# Nanobody variants against the transcriptional regulator MraZ

Target, MraZ: MFAGSHQVSIDDKGRLAIPARFRQSLSESCGGRLVLTTGPDPCVEIYPQPEFERIVRDIEAMEDRLIAERLKKVVIGFAVETTMDAQGRVLLQPMLRKRARTDPSSEAVLMGQHTRFDLWSQALWDERFGEGSDLFGSLEDAFRTLKR

Starting nanobody (numbered sequentially, not by an antibody scheme): QVQLQESGGGLVQAGGSLRLSCAASGRTFSGGSMGWYRQAPGKEREFVATIFSFGAAIYADSVKGRFTISRDNAKNTVYLQMNSLKPEDTAVYYCAAPGEEYGAGGPLRAEYVGYWGQGTQVTVSS

Folding the sequences together gives this model.
């Protein structure tokens, strides 16, 4: 279970250091094996390998082949298999950095999303989730359906 | 340096089957995805199938249900079983592996491919 938002940095070679609190969990659950990709949001999605394998099976099992083809072009087309190094770092490939604007030597926010992480550039995170964002107002109806 | 060598191509009647093999040599080929592309005369090279290091496979819709990609990591070899072949499957088939600077990324994007085989011709007669 991955939760919370964490300030992180991307180094001069384009590597993200996974926060130390998650490294042990990832090592124990998937041996540090990850798949990086993207989705509808301009962020890098980071999956433990077993979770990504399930997503691949779901896409291939879809009856709506037009939707499946569109998902393949993004989720699979950007996908990169990788393993955390000894310092808990993962390399962000150029196409993923371009998609998410997670440039070398920059700041970013790593958000836990239960079974994956979303990595946002600081600028895009501020735009989407920061002060003055329309996001929170736009969710009013959705929150009404959630009994808290 | 990594070399990819395809084999198993040939002439076959529509409805027939062929099995392509791609042997990787030069270095241990582990942890990365492998794939197949094809190029018909006068057309751009197009994606056929990819298989991740963990065995999950993705296919172009034009071949799904007819083609099966598999891998034998002990032999550094990837296979493409092609069944129910159609004349439109006629092409040069290329084995593909990602470049080292792109990690183990899937060969669904040709620009991520760093290593291509020499190709093997598949011709499906009507």
């Amino acid at each position: 279970m991955f939760a919370g938002s964490h300030q992180v940095s991307i180094d001069d070679k384009g590597r993200l250091a996974i926060p130390a609190r998650f490294r042990q969990s990832l090592s124990e659950s998937c041996g540090g094996r990850l798949v990086l990709t993207t989705g509808p949001d301009p962020c890098v999605e980071i999956y433990p390998q077993p979770e990504f394998e399930r997503i691949v099976r779901d896409i291939e099992a879809m009856e709506d082949r037009l939707i499946a083809e569109r998902l393949k072009k993004v989720v699979i087309g950007f996908a990169v298999e990788t393993t955390m190094d000894a310092q808990g770092r993962v390399l962000l490939q150029p196409m993923l950095r371009k998609r998410a604007r997670t440039d070398p030597s920059s700041e970013a926010v790593l958000m836990g999303q239960h079974t994956r992480f979303d990595l946002w550039s600081q600028a895009l995170w501020d735009e989407r989730f920061g002060e003055g964002s329309d996001l929170f107002g736009s969710l009013e109806d959705a929150f009404r359906t959630l009994k808290r | 340096q990594v070399q990819l060598q395809e084999s198993g191509g040939g002439l076959v009647q529509a409805g027939g089957s062929l099995r392509l093999s791609c042997a990787a040599s030069g270095r241990t080929f582990s942890g990365g995805s492998m794939g197949w592309y094809r190029q018909a005369p006068g057309k751009e090279r197009e994606f056929v199938a990819t298989i991740f290091s963990f065995g999950a496979a993705i296919y172009a819709d034009s071949v799904k249900g007819r083609f099966t990609i598999s891998r034998d990591n002990a032999k550094n070899t990837v296979y493409l079983q092609m069944n129910s072949l159609k004349p439109e499957d006629t092409a040069v088939y290329y084995c593909a592996a990602p470049g080292e600077e792109y990690g183990a990324g899937g060969p669904l994007r040709a620009e991520y491919v760093g290593y291509w085989g020499q190709g093997t011709q598949v011709t499906v007669s009507s």

Every structure and binding outcome here is a prediction, with nothing measured.

## CDR2 and CDR3 around the target's E81 strand

What does F54N/A104F do to the starting design? In the binder's CDR2, F54 rests against target Q49, E53 and E81, while A104 in CDR3 touches E81 and shares a backbone hydrogen bond with it.

The predicted loss is large, and no reliable binding pose emerges. Removing an aromatic ring or crowding the backbone pairing could each be responsible. The start remains the running best.

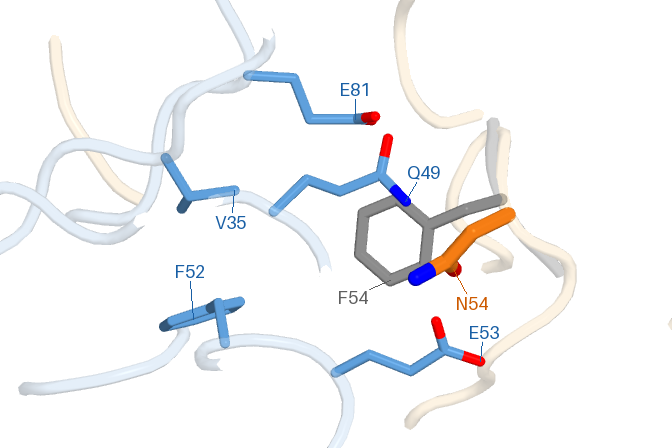
Binder F54N overlaid on the earlier pose, with the old side chain gray, the new one orange and target V35, Q49, F52, E53 and E81 blue. Here and below, any dashes link polar atoms that lie close in one sampled model; the text goes by what most predictions agree on, which may be fewer bonds.

Binder Y102 lies against target P94, while P107, also in CDR3, has no consistent partner. How does Y102L/P107D fare?

It ranks higher and becomes the running best. Neither new residue holds a steady contact, though binder F54 now reaches target V35. The contacts leave the gain largely unexplained.

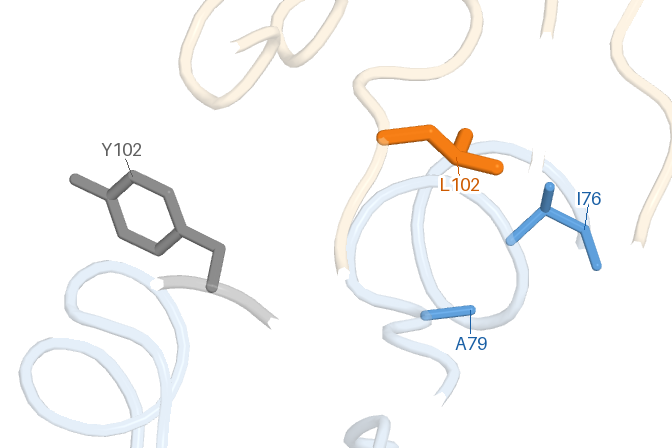
Binder Y102L with target I76 and A79, the old binder overlaid on the new pose.

What follows from F52W/G105L? Binder F52 in CDR2 sits among target F52, I76, A79 and E81, whereas G105 in CDR3 makes no lasting contact.

This is a far poorer predicted binder and is dropped. It cannot be placed with confidence. Both mutations add bulk, so crowding at either site is plausible.

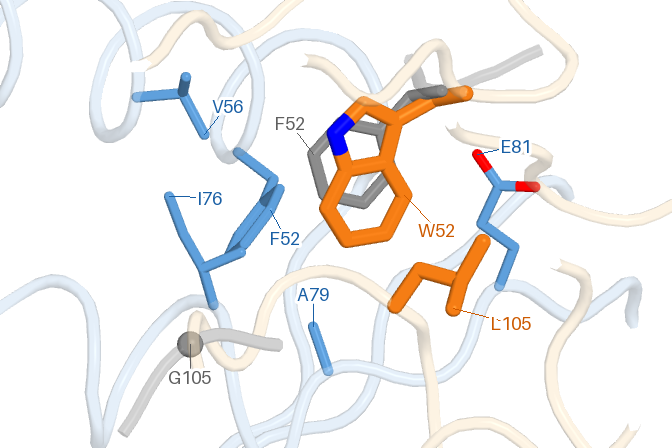
Binder F52W/G105L with target F52, V56, I76, A79 and E81.

In CDR1, binder G32 grazes target E81, and in CDR3, Y112 leans on target M95. Where does G32S/Y112G rank?

It ranks lower, so the running best stands. S32 still only grazes E81, G112 loses the M95 contact, and the binder adopts a different pose. Lost packing or a more flexible loop may contribute.

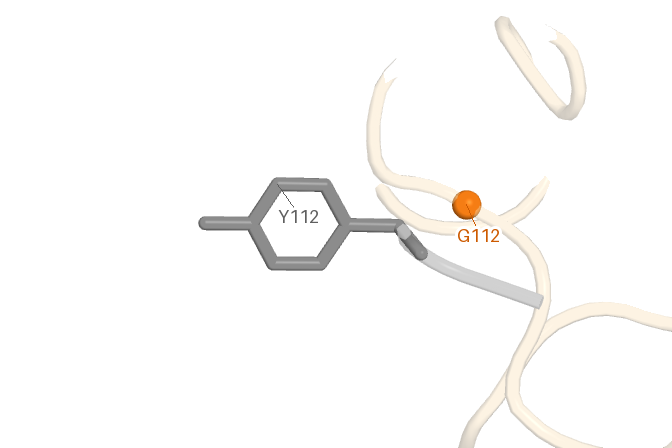
Binder Y112G, the old binder overlaid on the new pose, with no target residue near enough to draw.

How does F52M/E101L compare? Binder F52 still contacts target F52, I76, A79 and E81, and E101 in CDR3 just brushes target Q93.

The ranking is about unchanged, and neither mutation is kept. M52 retains the same partners, suggesting that a flexible hydrophobic chain can stand in for the ring, and L101 brushes target L91. As the pose shifts, some contacts form and others break, including those of binder I58 with target V56 and E60.

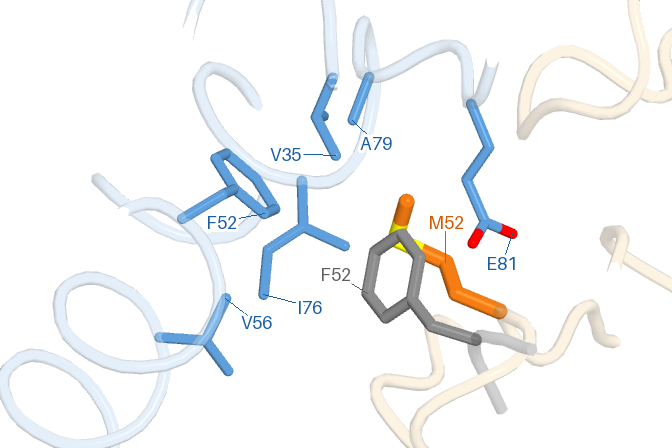
Binder F52M among target V35, F52, V56, I76, A79 and E81.

## The target's K72–G77 helix and L91–M95 patch

Binder I58 in CDR2 touches target V56, E60, K72 and I76, and Y112 touches target M95. What is the effect of I58Y/Y112N?

The step brings a predicted gain, and both mutations carry forward. In a shifted pose, Y58 lies along target K73, I76 and G77, and binder framework residue D61 trades a salt bridge with target R65 for one with K73. N112 has no stable partner. The broad ring may suit this helical surface, although its effect is not isolated.

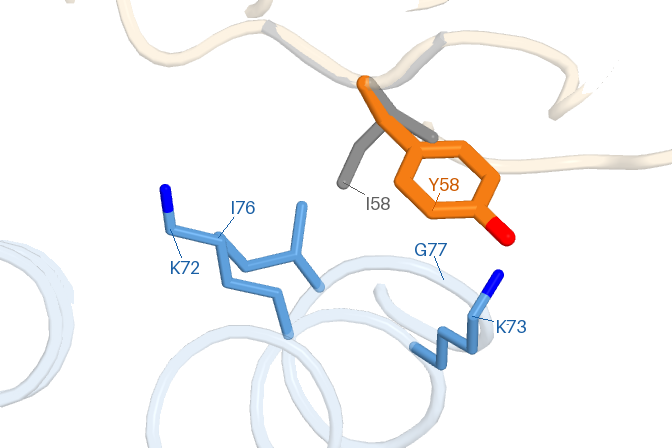
Binder I58Y with target K72, K73, I76 and G77, the old binder overlaid on the new pose.

What happens with L102Y/A104G? In the current pose, binder L102 only skims target L91 and Q93, and A104 has no dependable contact.

The variant is a better predicted binder and takes over as the running best. Y102 settles against target L91, Q93 and P94, and G104 forms a backbone hydrogen bond with target E81. Alanine made that bond in the starting design, so glycine may simply ease the approach in this pose.

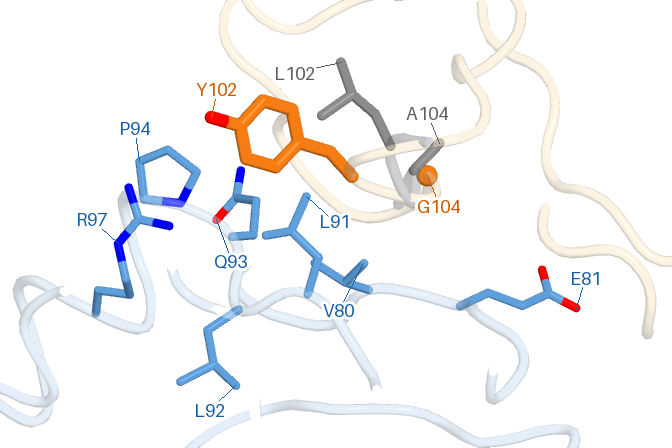
Binder L102Y/A104G with target V80, E81, L91, Q93 and P94.

Binder G31 in CDR1 lightly touches target R33 and E81, while G104 pairs with the E81 backbone. How does G31Q/G104K turn out?

It ranks far lower and is set aside. Q31 keeps only a faint contact with R33. K104 skims target V80 and E81 without the hydrogen bond, which suggests that a long side chain hinders the close approach of the two backbones.

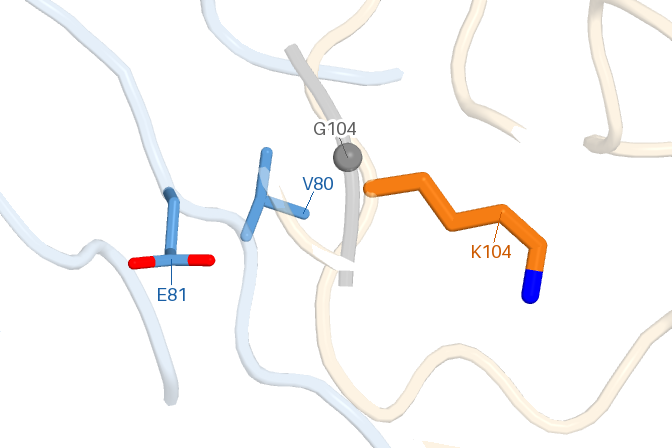
Binder G104K beside target V80 and E81.

What does Y102L/N112D change? Binder Y102 covers target L91, Q93 and P94, while N112 scarcely reaches the latter two.

The result is a predicted gain and a new running best. L102 holds on to L91 and P94, while D112 hydrogen-bonds to Q93 and rests on P94. Binder Y58 also picks up target K72. The carboxylate, a good acceptor for a glutamine amide, may be what helps. Swaps in both directions at binder position 102 have accompanied gains, so neither residue is clearly preferred.

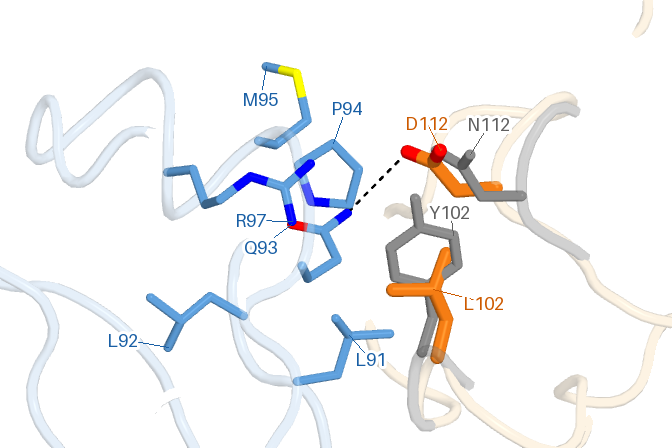
Binder Y102L/N112D with target L91, Q93, P94 and M95.

## The CDR2 side chains and the CDR3 backbone

Binder F54 now nestles among target V35, Q49, F52 and E53, and G104 keeps its backbone bond to target E81. Where does F54N/G104N land?

Far below the running best, with no trustworthy pose, so it is discarded. A small polar amide probably replaces the ring's packing poorly, and any side chain this size may be awkward at 104. The two effects cannot be separated.

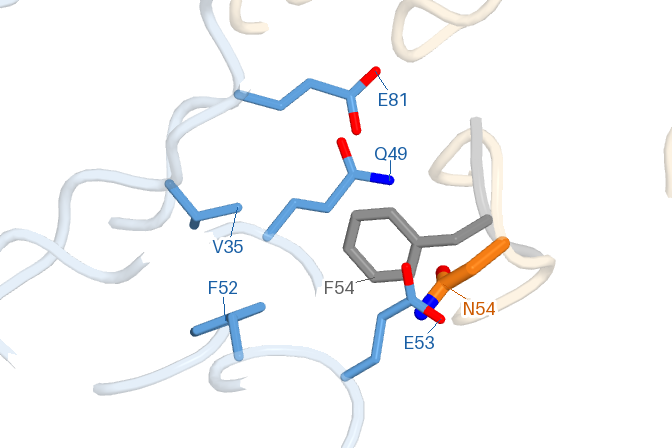
Binder F54N overlaid on the earlier pose, with target V35, Q49, F52, E53 and E81.

How does G103Y/R109Q affect the design? In CDR3, binder G103 makes glancing contact with target V80 and E81, and R109 lies against target M95.

A large predicted loss leaves the running best in place. Y103 gains no firm contact, and Q109 hardly reaches M95. Backbone hydrogen bonds from binder G104 to target E81 and from binder D107 to target G77 disappear. Glycine at 103 may permit the loop shape those bonds need, though the weaker M95 contact could also matter.

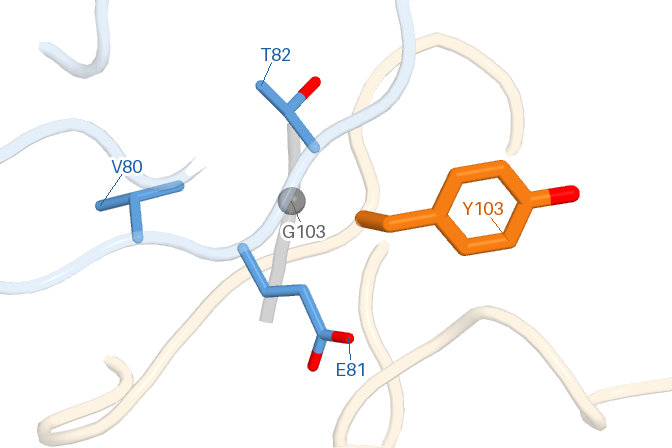
Binder G103Y near target V80, E81 and T82.

Binder Y58 spans target K72, K73, I76 and G77, while E101 only brushes target L91. What comes of Y58N/E101D?

The pair makes a much poorer predicted binder and is not retained. D101 still brushes L91, but N58 reaches only I76. Binder F52 also loses I76, and D107 loses its backbone bond to G77. The likely cause is that asparagine is too small to cover the helix and support neighboring contacts.

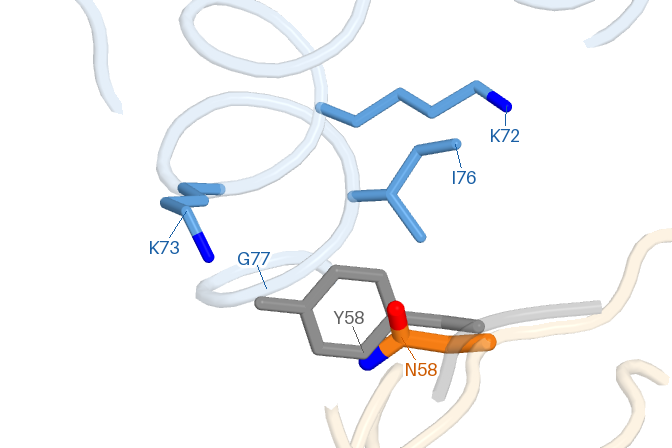
Binder Y58N facing target K72, K73, I76 and G77.

What about F54H/G104F? It replaces the binder ring that meets target V35, Q49, F52 and E53, along with the glycine bonded to target E81.

This variant ranks much lower and is dropped, with no dependable pose to inspect. Histidine is more polar than phenylalanine, and F104 may obstruct backbone pairing. Every mutation of F54 has come with a larger residue at 104, so its own importance remains uncertain.

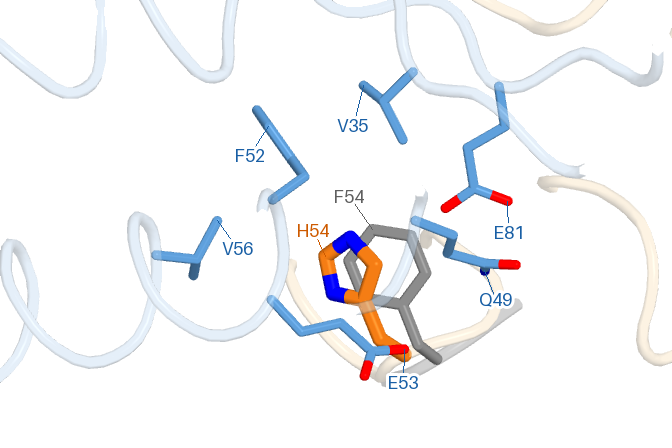
Binder F54H with target V35, Q49, F52, E53, V56 and E81.

Binder G32 sits at the fringe of target E81, and binder F52 presses on target I76, A79 and E81. How does G32D/F52Y rank?

Much lower, so the running best is unchanged. D32 stays at the fringe of E81, where like charges may repel. Y52 hydrogen-bonds to the backbone of I76 and A79, but binder F54, Y58 and R109 lose target V35, K72 and M95, respectively. Accommodating the hydroxyl may cost more packing than its bonds repay.

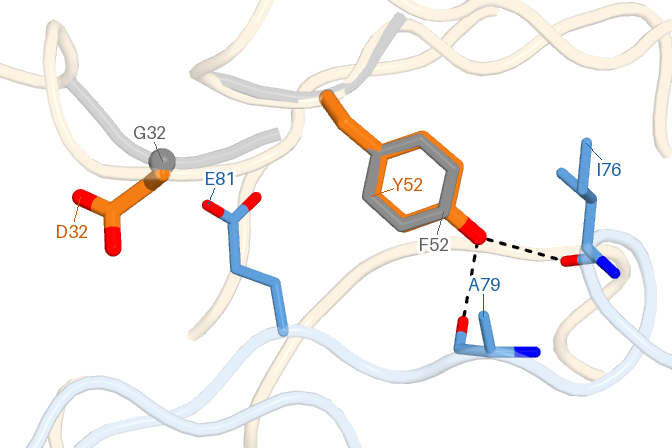
Binder G32D/F52Y with target I76, A79 and E81.

What results from S53K/A56F in CDR2? Binder S53 hydrogen-bonds to target E81 through both backbone and side chain, and A56 just reaches target V56.

The predicted loss is large, and both mutations are discarded. No convincing pose is found. Although lysine complements glutamate in charge, it probably cannot reproduce serine's short-range bonding, and F56 may add crowding.

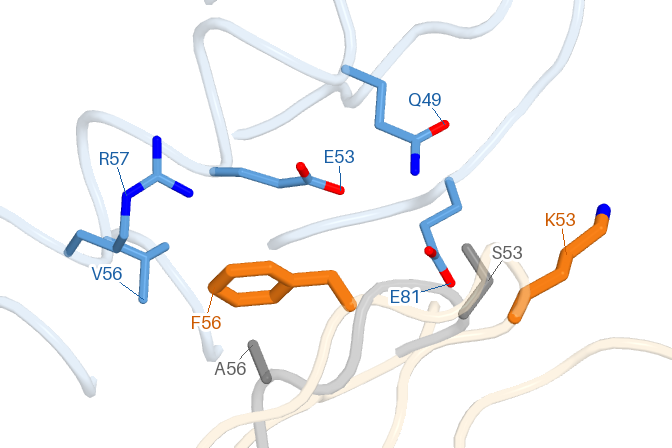
Binder S53K/A56F with target Q49, E53, V56, R57 and E81.

Binder G31 grazes target E81, and the backbone of D107 bonds to that of target G77. What difference does G31T/D107E make?

Predicted binding is about level, and the running best stays. T31 touches target R33 and E81 only lightly. E107 preserves the G77 bond, as might be expected of an interaction made through the main chain.

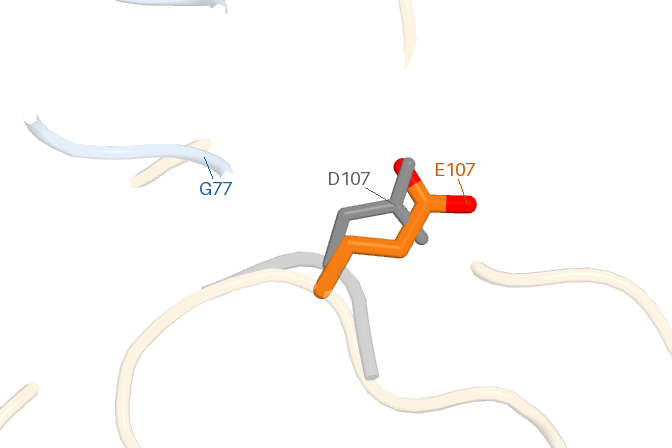
Binder D107E beside target G77.

## The whole interface

The best design overall carries I58Y/Y102L/A104G/P107D/Y112D. It ranks far higher than the start, and its interface is predicted with confidence.

Its sequence: QVQLQESGGGLVQAGGSLRLSCAASGRTFSGGSMGWYRQAPGKEREFVATIFSFGAAYYADSVKGRFTISRDNAKNTVYLQMNSLKPEDTAVYYCAAPGEELGGGGDLRAEDVGYWGQGTQVTVSS

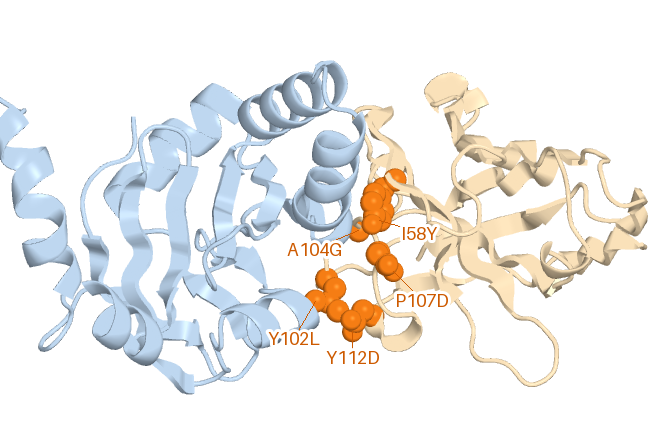
The whole final complex, with the target pale blue, the binder pale orange and side chains that differ from the start as orange spheres.

In the binder's CDR2, the predictions favor a hydrophobic side chain at 52, phenylalanine or methionine, against target I76 and A79. Alongside it, they favor a small hydrogen-bonding serine at 53 for target E81, phenylalanine at 54 near target V35 and F52, and tyrosine at 58 across the target's K72–G77 helix. Binder framework residues D61 and K64 add modelled salt bridges to target K73 and E69.

In CDR3, they favor glycines at 103 and 104, with the backbones of binder 104, 106 and 107 bonding to target E81, A79 and G77. Either aspartate or glutamate serves at 107. Leucine or tyrosine at 102, together with binder L108, R109 and a hydrogen-bond acceptor such as D112, covers the target's L91–M95 patch.

Because the mutations come in pairs, the cautions are inferences. The predictions argue against bulk at binder 103 or 104, tryptophan or tyrosine at 52, lysine at 53, and smaller polar replacements for the rings at 54 and 58.